User: How can a binder cover a protein surface where greasy side chains, exposed backbone and charged groups lie close together? My target is an AlpA family transcriptional regulator from Frankiaceae, and the binder is a nanobody.

Target: MDELPLLVGSGDIARALGVTRQAVDHRLRSDPAAPAAAGVVNRTSAWNGTRIWWREDVDRWLNLEPDRWHRLLASTVRGG

Starting binder: QWQLVESGGGLVQAGGSLRLSCTASGFIVSNNTMAWYRQTAGNEREWVAFIFGDKPLRYAKSVKGRFTISRDNAKNTVYLQMNSLKPEDTAVYYCATLAVDLDTDYVIYYWGQGTPVTVSS

Predicted starting complex, target first:
């Protein structure tokens, strides 16, 4: 009984839609209705990092059902 | 390797305040989205607050106006100031950061060990 992820990256979105990450990145840049990024992760002095979005914003944007996320994301939890 | 260590939990009476601290090693807190979660016995962890950059991103409805997330970049530390505490706030509080797993391209979480907070009536 895993809860849906709160935050997702473009790779997560690509897998939920069954398309390439490049296609998702293109839509995120070109669609005026696309959600703004919620934040960034993996940033270093050498890299601008990777954008993340609220899943709820992505669901609203793309009309996604919850089951698109559960199967693709259930095994990715990490802990210290 | 990335590590997060929470501290500052304890026993406090309703209406009181606590400040939780989360010190990171292996990465810079200002480069990542940082979060506080909490967990009561028998339940899944629930999010409390998120921060990226200089401003909080979101608070859970149940804590908005009472809790403040902040950071001190010089100490590589994120804080949760908890005011007007209620017995319902009793939980183990966890600090978290997010990353994208290079193998799966999924967002993953890194967690601390947690710091328990008990609010008595």
């Amino acid at each position: 009984m895993d809860e849906l992820p709160l935050l997702v990256g473009s790779g997560d979105i690509a897998r939920a839609l069954g398309v390439t990450r490049q296609a998702v990145d293109h839509r995120l840049r070109s669609d005026p209705a696309a959600p703004a990024a919620a934040g960034v992760v993996n940033r270093t002095s050498a890299w601008n990092g990777t954008r993340i979005w609220w899943r709820e914003d992505v669901d609203r944007w793309l009309n996604l059902e919850p089951d698109r996320w559960h199967r693709l994301l259930a095994s990715t939890v990490r802990g210290g | 390797q990335w590590q997060l260590v929470e501290s500052g939990g304890g026993l406090v009476q309703a209406g009181g305040s606590l400040r939780l601290s989360c010190t990171a090693s292996g990465f810079i807190v200002s480069n990542n989205t940082m979060a506080w979660y909490r967990q009561t016995a028998g339940n899944e962890r629930e999010w409390v607050a998120f921060i990226f950059g200089d401003k909080p991103l979101r608070y859970a409805k149940s804590v908005k106006g009472r809790f403040t997330i902040s950071r001190d970049n010089a100490k590589n530390t994120v804080y949760l100031q908890m005011n007007s505490l209620k017995p319902e706030d009793t939980a183990v509080y966890y600090c978290a950061t997010l990353a994208v797993d290079l193998d799966t391209d999924y967002v993953i979480y890194y967690w601390g060990q947690g710091t328990p907070v008990t609010v008595s009536s």

Expert: It has to bury nonpolar surface while giving any covered polar groups a partner. All structures and outcomes here come from comparing computed predictions, not from measurements. Numbering runs sequentially along each chain, without an antibody scheme.

User: Would you keep F52I with D105G, or drop the pair?

Expert: Keep it as the current lead; predicted binding improves greatly. The starting binder cannot be placed reliably on the target. Now binder I52, in CDR2, rests against target L7, A38 and W54, while G105, in CDR3, forms a backbone hydrogen bond with target G11. Smaller side chains may let both loops settle, though neither edit is tested alone.

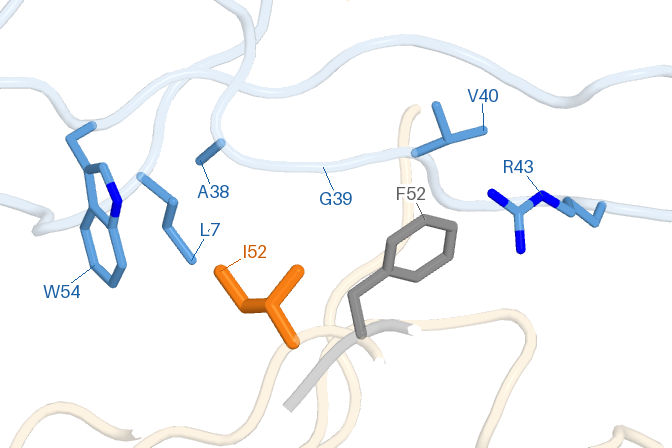
F52I near target L7, A38 and W54, with the old side chain gray, the new one orange and target residues blue. Only one of the repeated predictions is pictured each time, with dashes for its possible hydrogen bonds; the text goes by what most predictions agree on, which may be fewer bonds.

User: How would T33F with G105N change engagement?

Expert: It weakens predicted engagement. In CDR1, F33 extends threonine's contact with target L7 to target A38, G39, V41 and I52. N105 retains the backbone bond and adds hydrogen bonds to target S10 and R21. However, binder N31 and N32 lose their bonds to target N42, so the added bulk may displace CDR1.

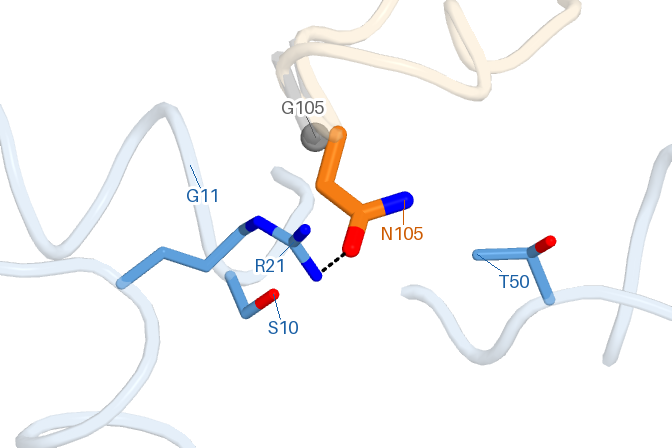
G105N beside target S10, G11 and R21.

User: Does T33I with R58Y gain or lose affinity?

Expert: It gains predicted affinity and becomes the current lead. Binder position 33 moves from target L7 to target V41 and I52, plausible partners for a nonpolar isoleucine. In CDR2, Y58 still leans on target W54 but gives up arginine's salt bridge to target E56.

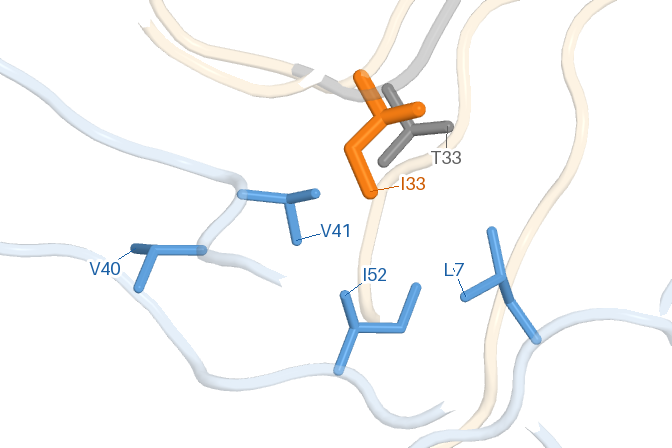
T33I among target L7, V41 and I52.

User: Would skipping Y58R with A99P mean missing a better binder?

Expert: No, predicted binding is about the same. R58 restores the salt bridge and stays against target W54. In CDR3, proline only grazes target V41 and N42, as alanine does. This hints that T33I matters more in the previous round, although A99P clouds the comparison.

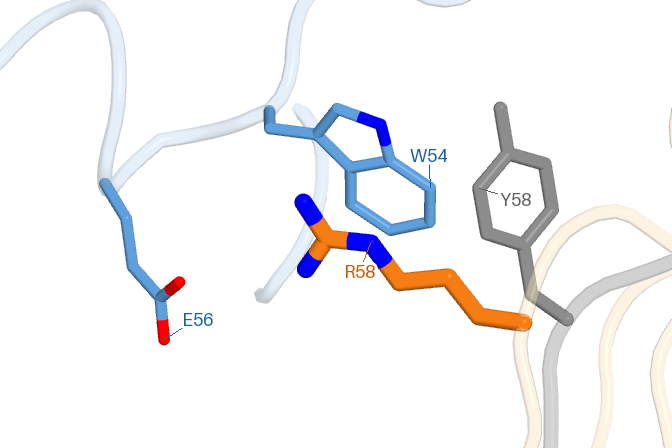
Y58R beside target W54 and E56.

User: Is T104Q with I108D better than the current lead?

Expert: No, it is predicted to be a poorer binder. Both edits lie in CDR3. Position 104 skims target G11 and R21 either way. I108 lies against target R78, whereas D108 forms no salt bridge there and merely brushes target T76. Lost packing is the likely cost.

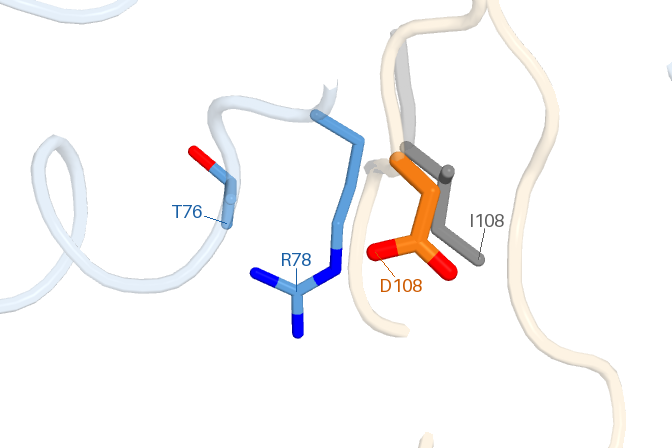
I108D near target T76 and R78.

User: Would you keep or drop V100W with Y109E?

Expert: Drop it; predicted binding suffers. In CDR3, V100 fits against target V41 and T50. Tryptophan reaches across to target L7, V8, G9 and D12, and the binder shifts. E109 loses tyrosine's backbone bond to target R78, and CDR1 loses its bonds to target N42 and R43. The large ring may win contacts at the expense of the overall fit.

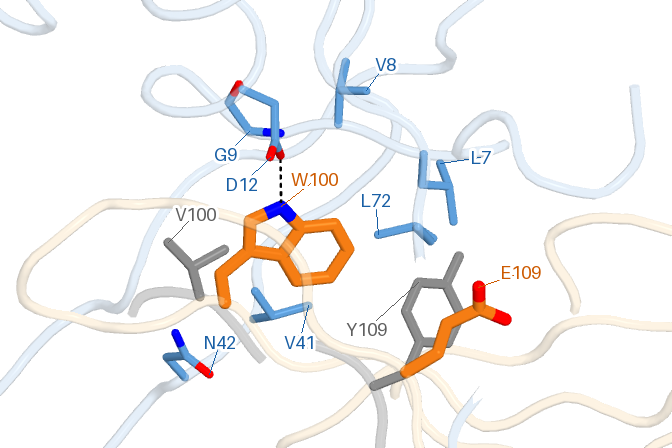
V100W and Y109E with target L7, D12, V41 and L72.

User: What would L102Y with V107H do to engagement?

Expert: It weakens modelled engagement sharply. In CDR3, Y102 preserves leucine's backbone bond to target R21 and adds contact with target W47. H107 gains a hydrogen bond to target D12 and touches target P5, but abandons valine's packing against target V8 and I52. That nonpolar patch may be poorly served by a polar ring.

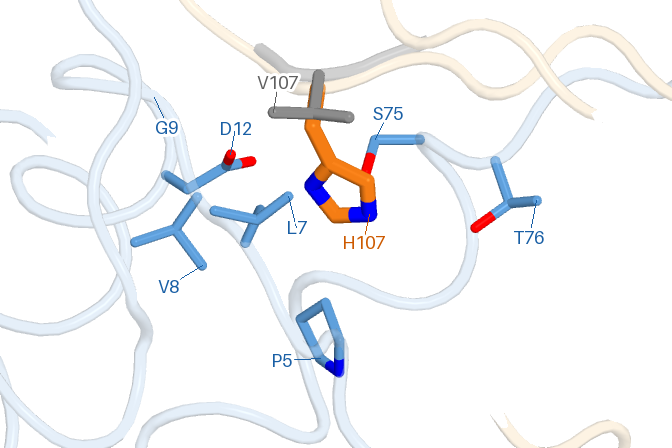
V107H near target P5, V8 and D12.

User: Is affinity gained or lost with V100T and Y109T?

Expert: Neither, in the predictions. T100, shaped much like valine, keeps target V41, loses target T50 and adds a hydrogen bond to target N42. T109 loses the backbone bond to target R78. The effects may cancel, or both may be small.

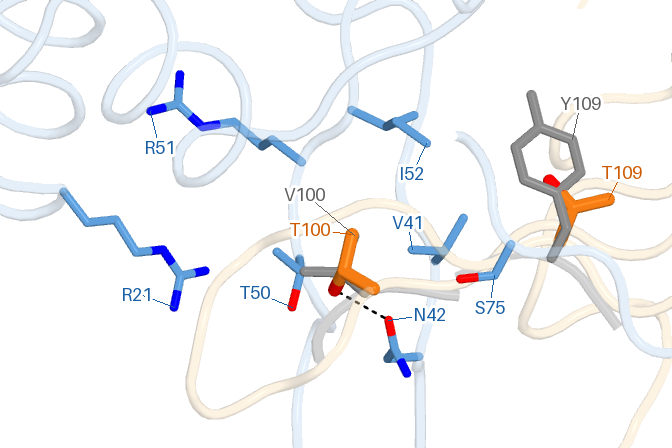
V100T and Y109T with target V41, N42 and T50.

User: If I leave out V100L with G105R, do I miss an improvement?

Expert: No, predicted binding declines steeply. The current lead has V100 against target V41 and T50, and G105 bonded to target G11, but this variant has no reliable placement to compare. Arginine might crowd the close backbone approach, though the contacts cannot confirm that.

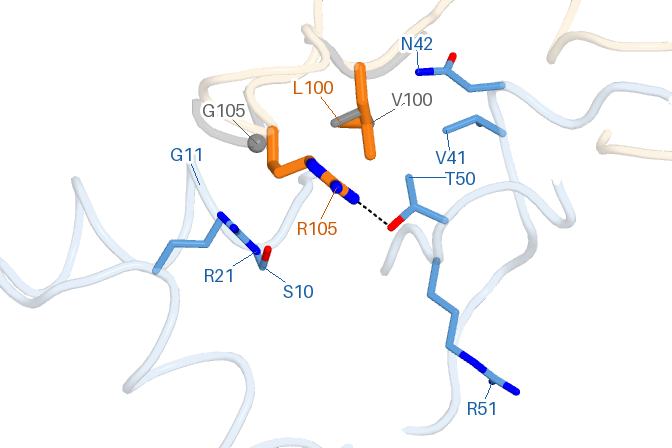
V100L and G105R with target G11, R21, V41 and T50.

User: Does Y109F with Y110V make a better binder?

Expert: No, a poorer one is predicted. At the end of CDR3, F109 loses the backbone bond to target R78, and V110 loses tyrosine's packing against that same arginine. Since the Y109T variant tolerates losing the bond, removing the ring at 110 may be the greater cost.

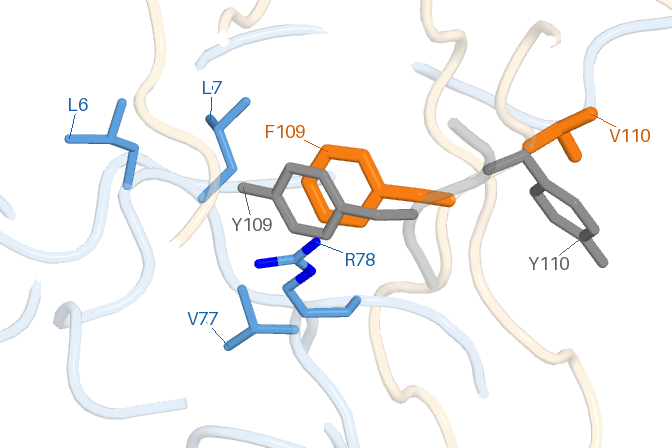
Y109F and Y110V near target V77 and R78.

User: Should I keep or drop I33A with Y106E?

Expert: Either way; predicted binding hardly shifts, so the current lead stays. Alanine retains little of isoleucine's contact with target V41 and I52. In CDR3, E106 covers target G11, D12 and R15 as tyrosine does. It adds a salt bridge to R15, perhaps offset by repulsion from D12.

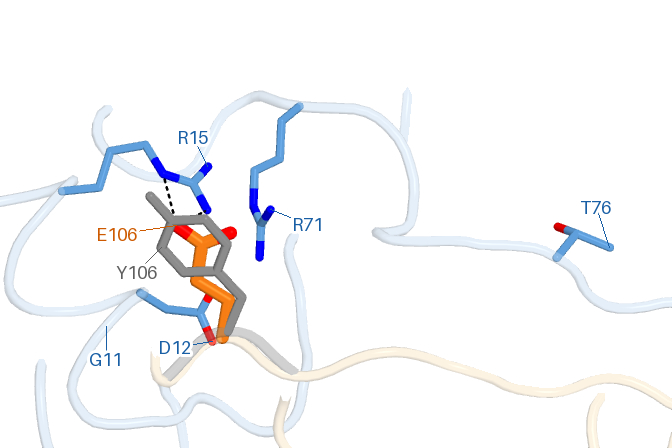
Y106E beside target G11, D12 and R15.

User: How does engagement respond to N31M with I52L?

Expert: It is predicted to weaken. In CDR1, M31 touches target R43 and T44 but loses asparagine's hydrogen bonds to the R43 backbone. Binder L52 leaves target W54 and only skirts target A38 and G39. Either the missing amide or the altered branching could be responsible.

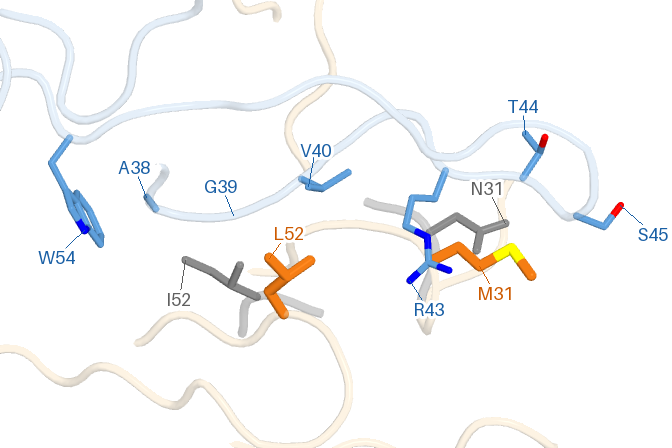
N31M and I52L with target A38, G39, R43, T44 and W54.

User: Does S30D with V100S raise or lower affinity?

Expert: Predicted affinity stays about level. In CDR1, D30 turns a glancing contact with target R43 into a salt bridge and a backbone hydrogen bond. S100 keeps its backbone bond to target N42 and contact with target T50, but loses target V41. The charge pair may balance the reduced packing.

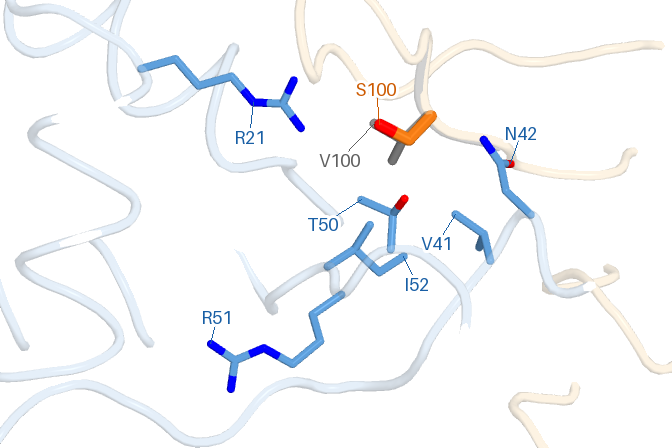
V100S near target V41, N42 and T50.

User: Would dropping S30M with D54K cost me a better binder?

Expert: No, drop it; predicted binding declines. M30 loses serine's faint contact with target R43, and neighbouring binder N31 loses its backbone pairing with that residue. Position 54, in CDR2, has no stable contact before or after, so the contacts leave any effect of its charge reversal unexplained.

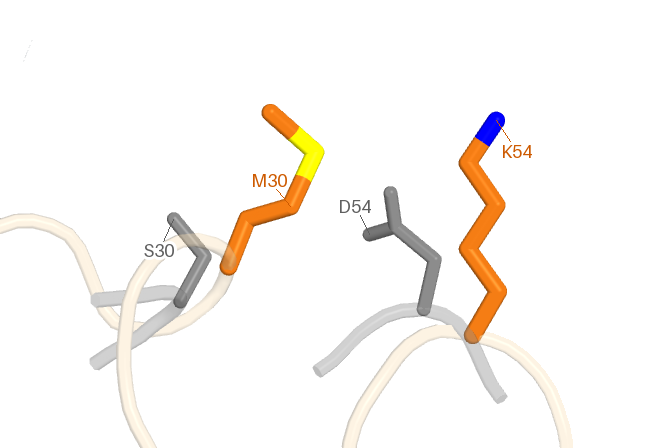
S30M and D54K, with no target residue close enough to draw.

User: Does I33Y with V100N outperform the current lead?

Expert: No, it is predicted to bind far more poorly. Y33 touches target L7 instead of target V41 and I52. N100 keeps the backbone bond to target N42 but also loses V41, and binder N31 releases target R43. As in the T33F round, an aromatic at 33 accompanies lost CDR1 bonds, which suggests crowding.

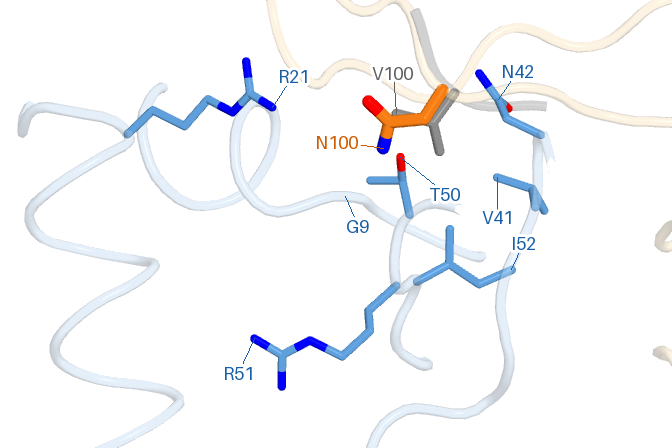
V100N among target V41, N42 and T50.

User: Would you keep I33A with L98I, or drop it?

Expert: Keep it as the current lead; predicted binding improves. A33 trades packing against target V41 and I52 for light contact with target L7 and V41. In CDR3, I98 meets L7 just as leucine does. Elsewhere, binder F50 gains target W54, and binder I52 gains target L7 and G39, so the pair may let CDR2 seat more closely. I33A brings no gain alongside Y106E, which points toward L98I or the combination without settling it.

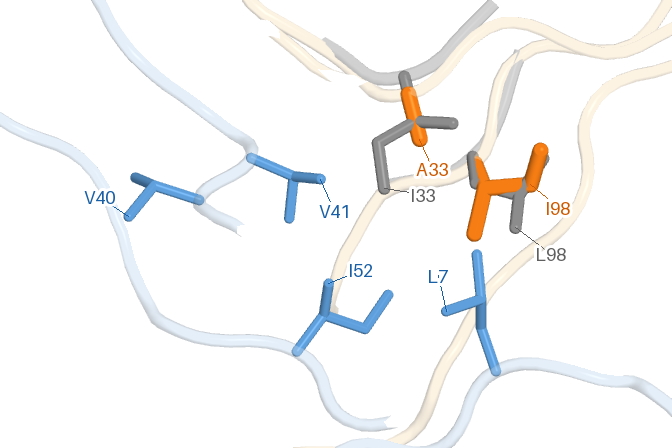
L98I and I33A near target L7, V41 and I52.

User: Which design ranks highest overall?

Expert: The one carrying T33A, F52I, R58Y, L98I and D105G. Its predicted binding is far better than the starting binder's, with moderate confidence in the modelled interface.

Final binder: QWQLVESGGGLVQAGGSLRLSCTASGFIVSNNAMAWYRQTAGNEREWVAFIIGDKPLYYAKSVKGRFTISRDNAKNTVYLQMNSLKPEDTAVYYCATIAVDLDTGYVIYYWGQGTPVTVSS

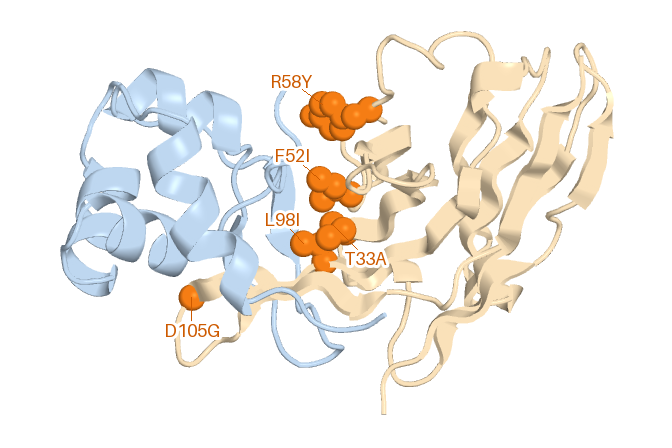
The whole final complex, with the target pale blue, the binder pale orange and side chains that differ from the start as orange spheres.

User: What does this target want from a binder?

Expert: The predictions favor compact nonpolar packing bordered by backbone hydrogen bonds. Binder F50, I52, Y58 and I98 together cover target L6, L7 and W54. Binder V100 and V107 cover target V8, V41, T50 and I52, and binder I108 lies against target R78. Around these, binder N31 and N32 bond to the backbone at target N42 and R43, while binder G105 and Y109 pair with target G11 and R78.

The favored choices are asparagine at 31, alanine or isoleucine at 33, isoleucine at 52 and 98, glycine at 105, and branched nonpolar side chains at 107 and 108. Position 100 suits valine and appears to tolerate threonine or serine.

Because the edits come in pairs, the warnings are inferences: avoid aromatics at 33, bulky residues at 100 or 105, polar replacements at 107 or 108, and removing the ring at 110. Extra contacts do not pay off in these predictions when CDR1 loses its hydrogen bonds to the target backbone.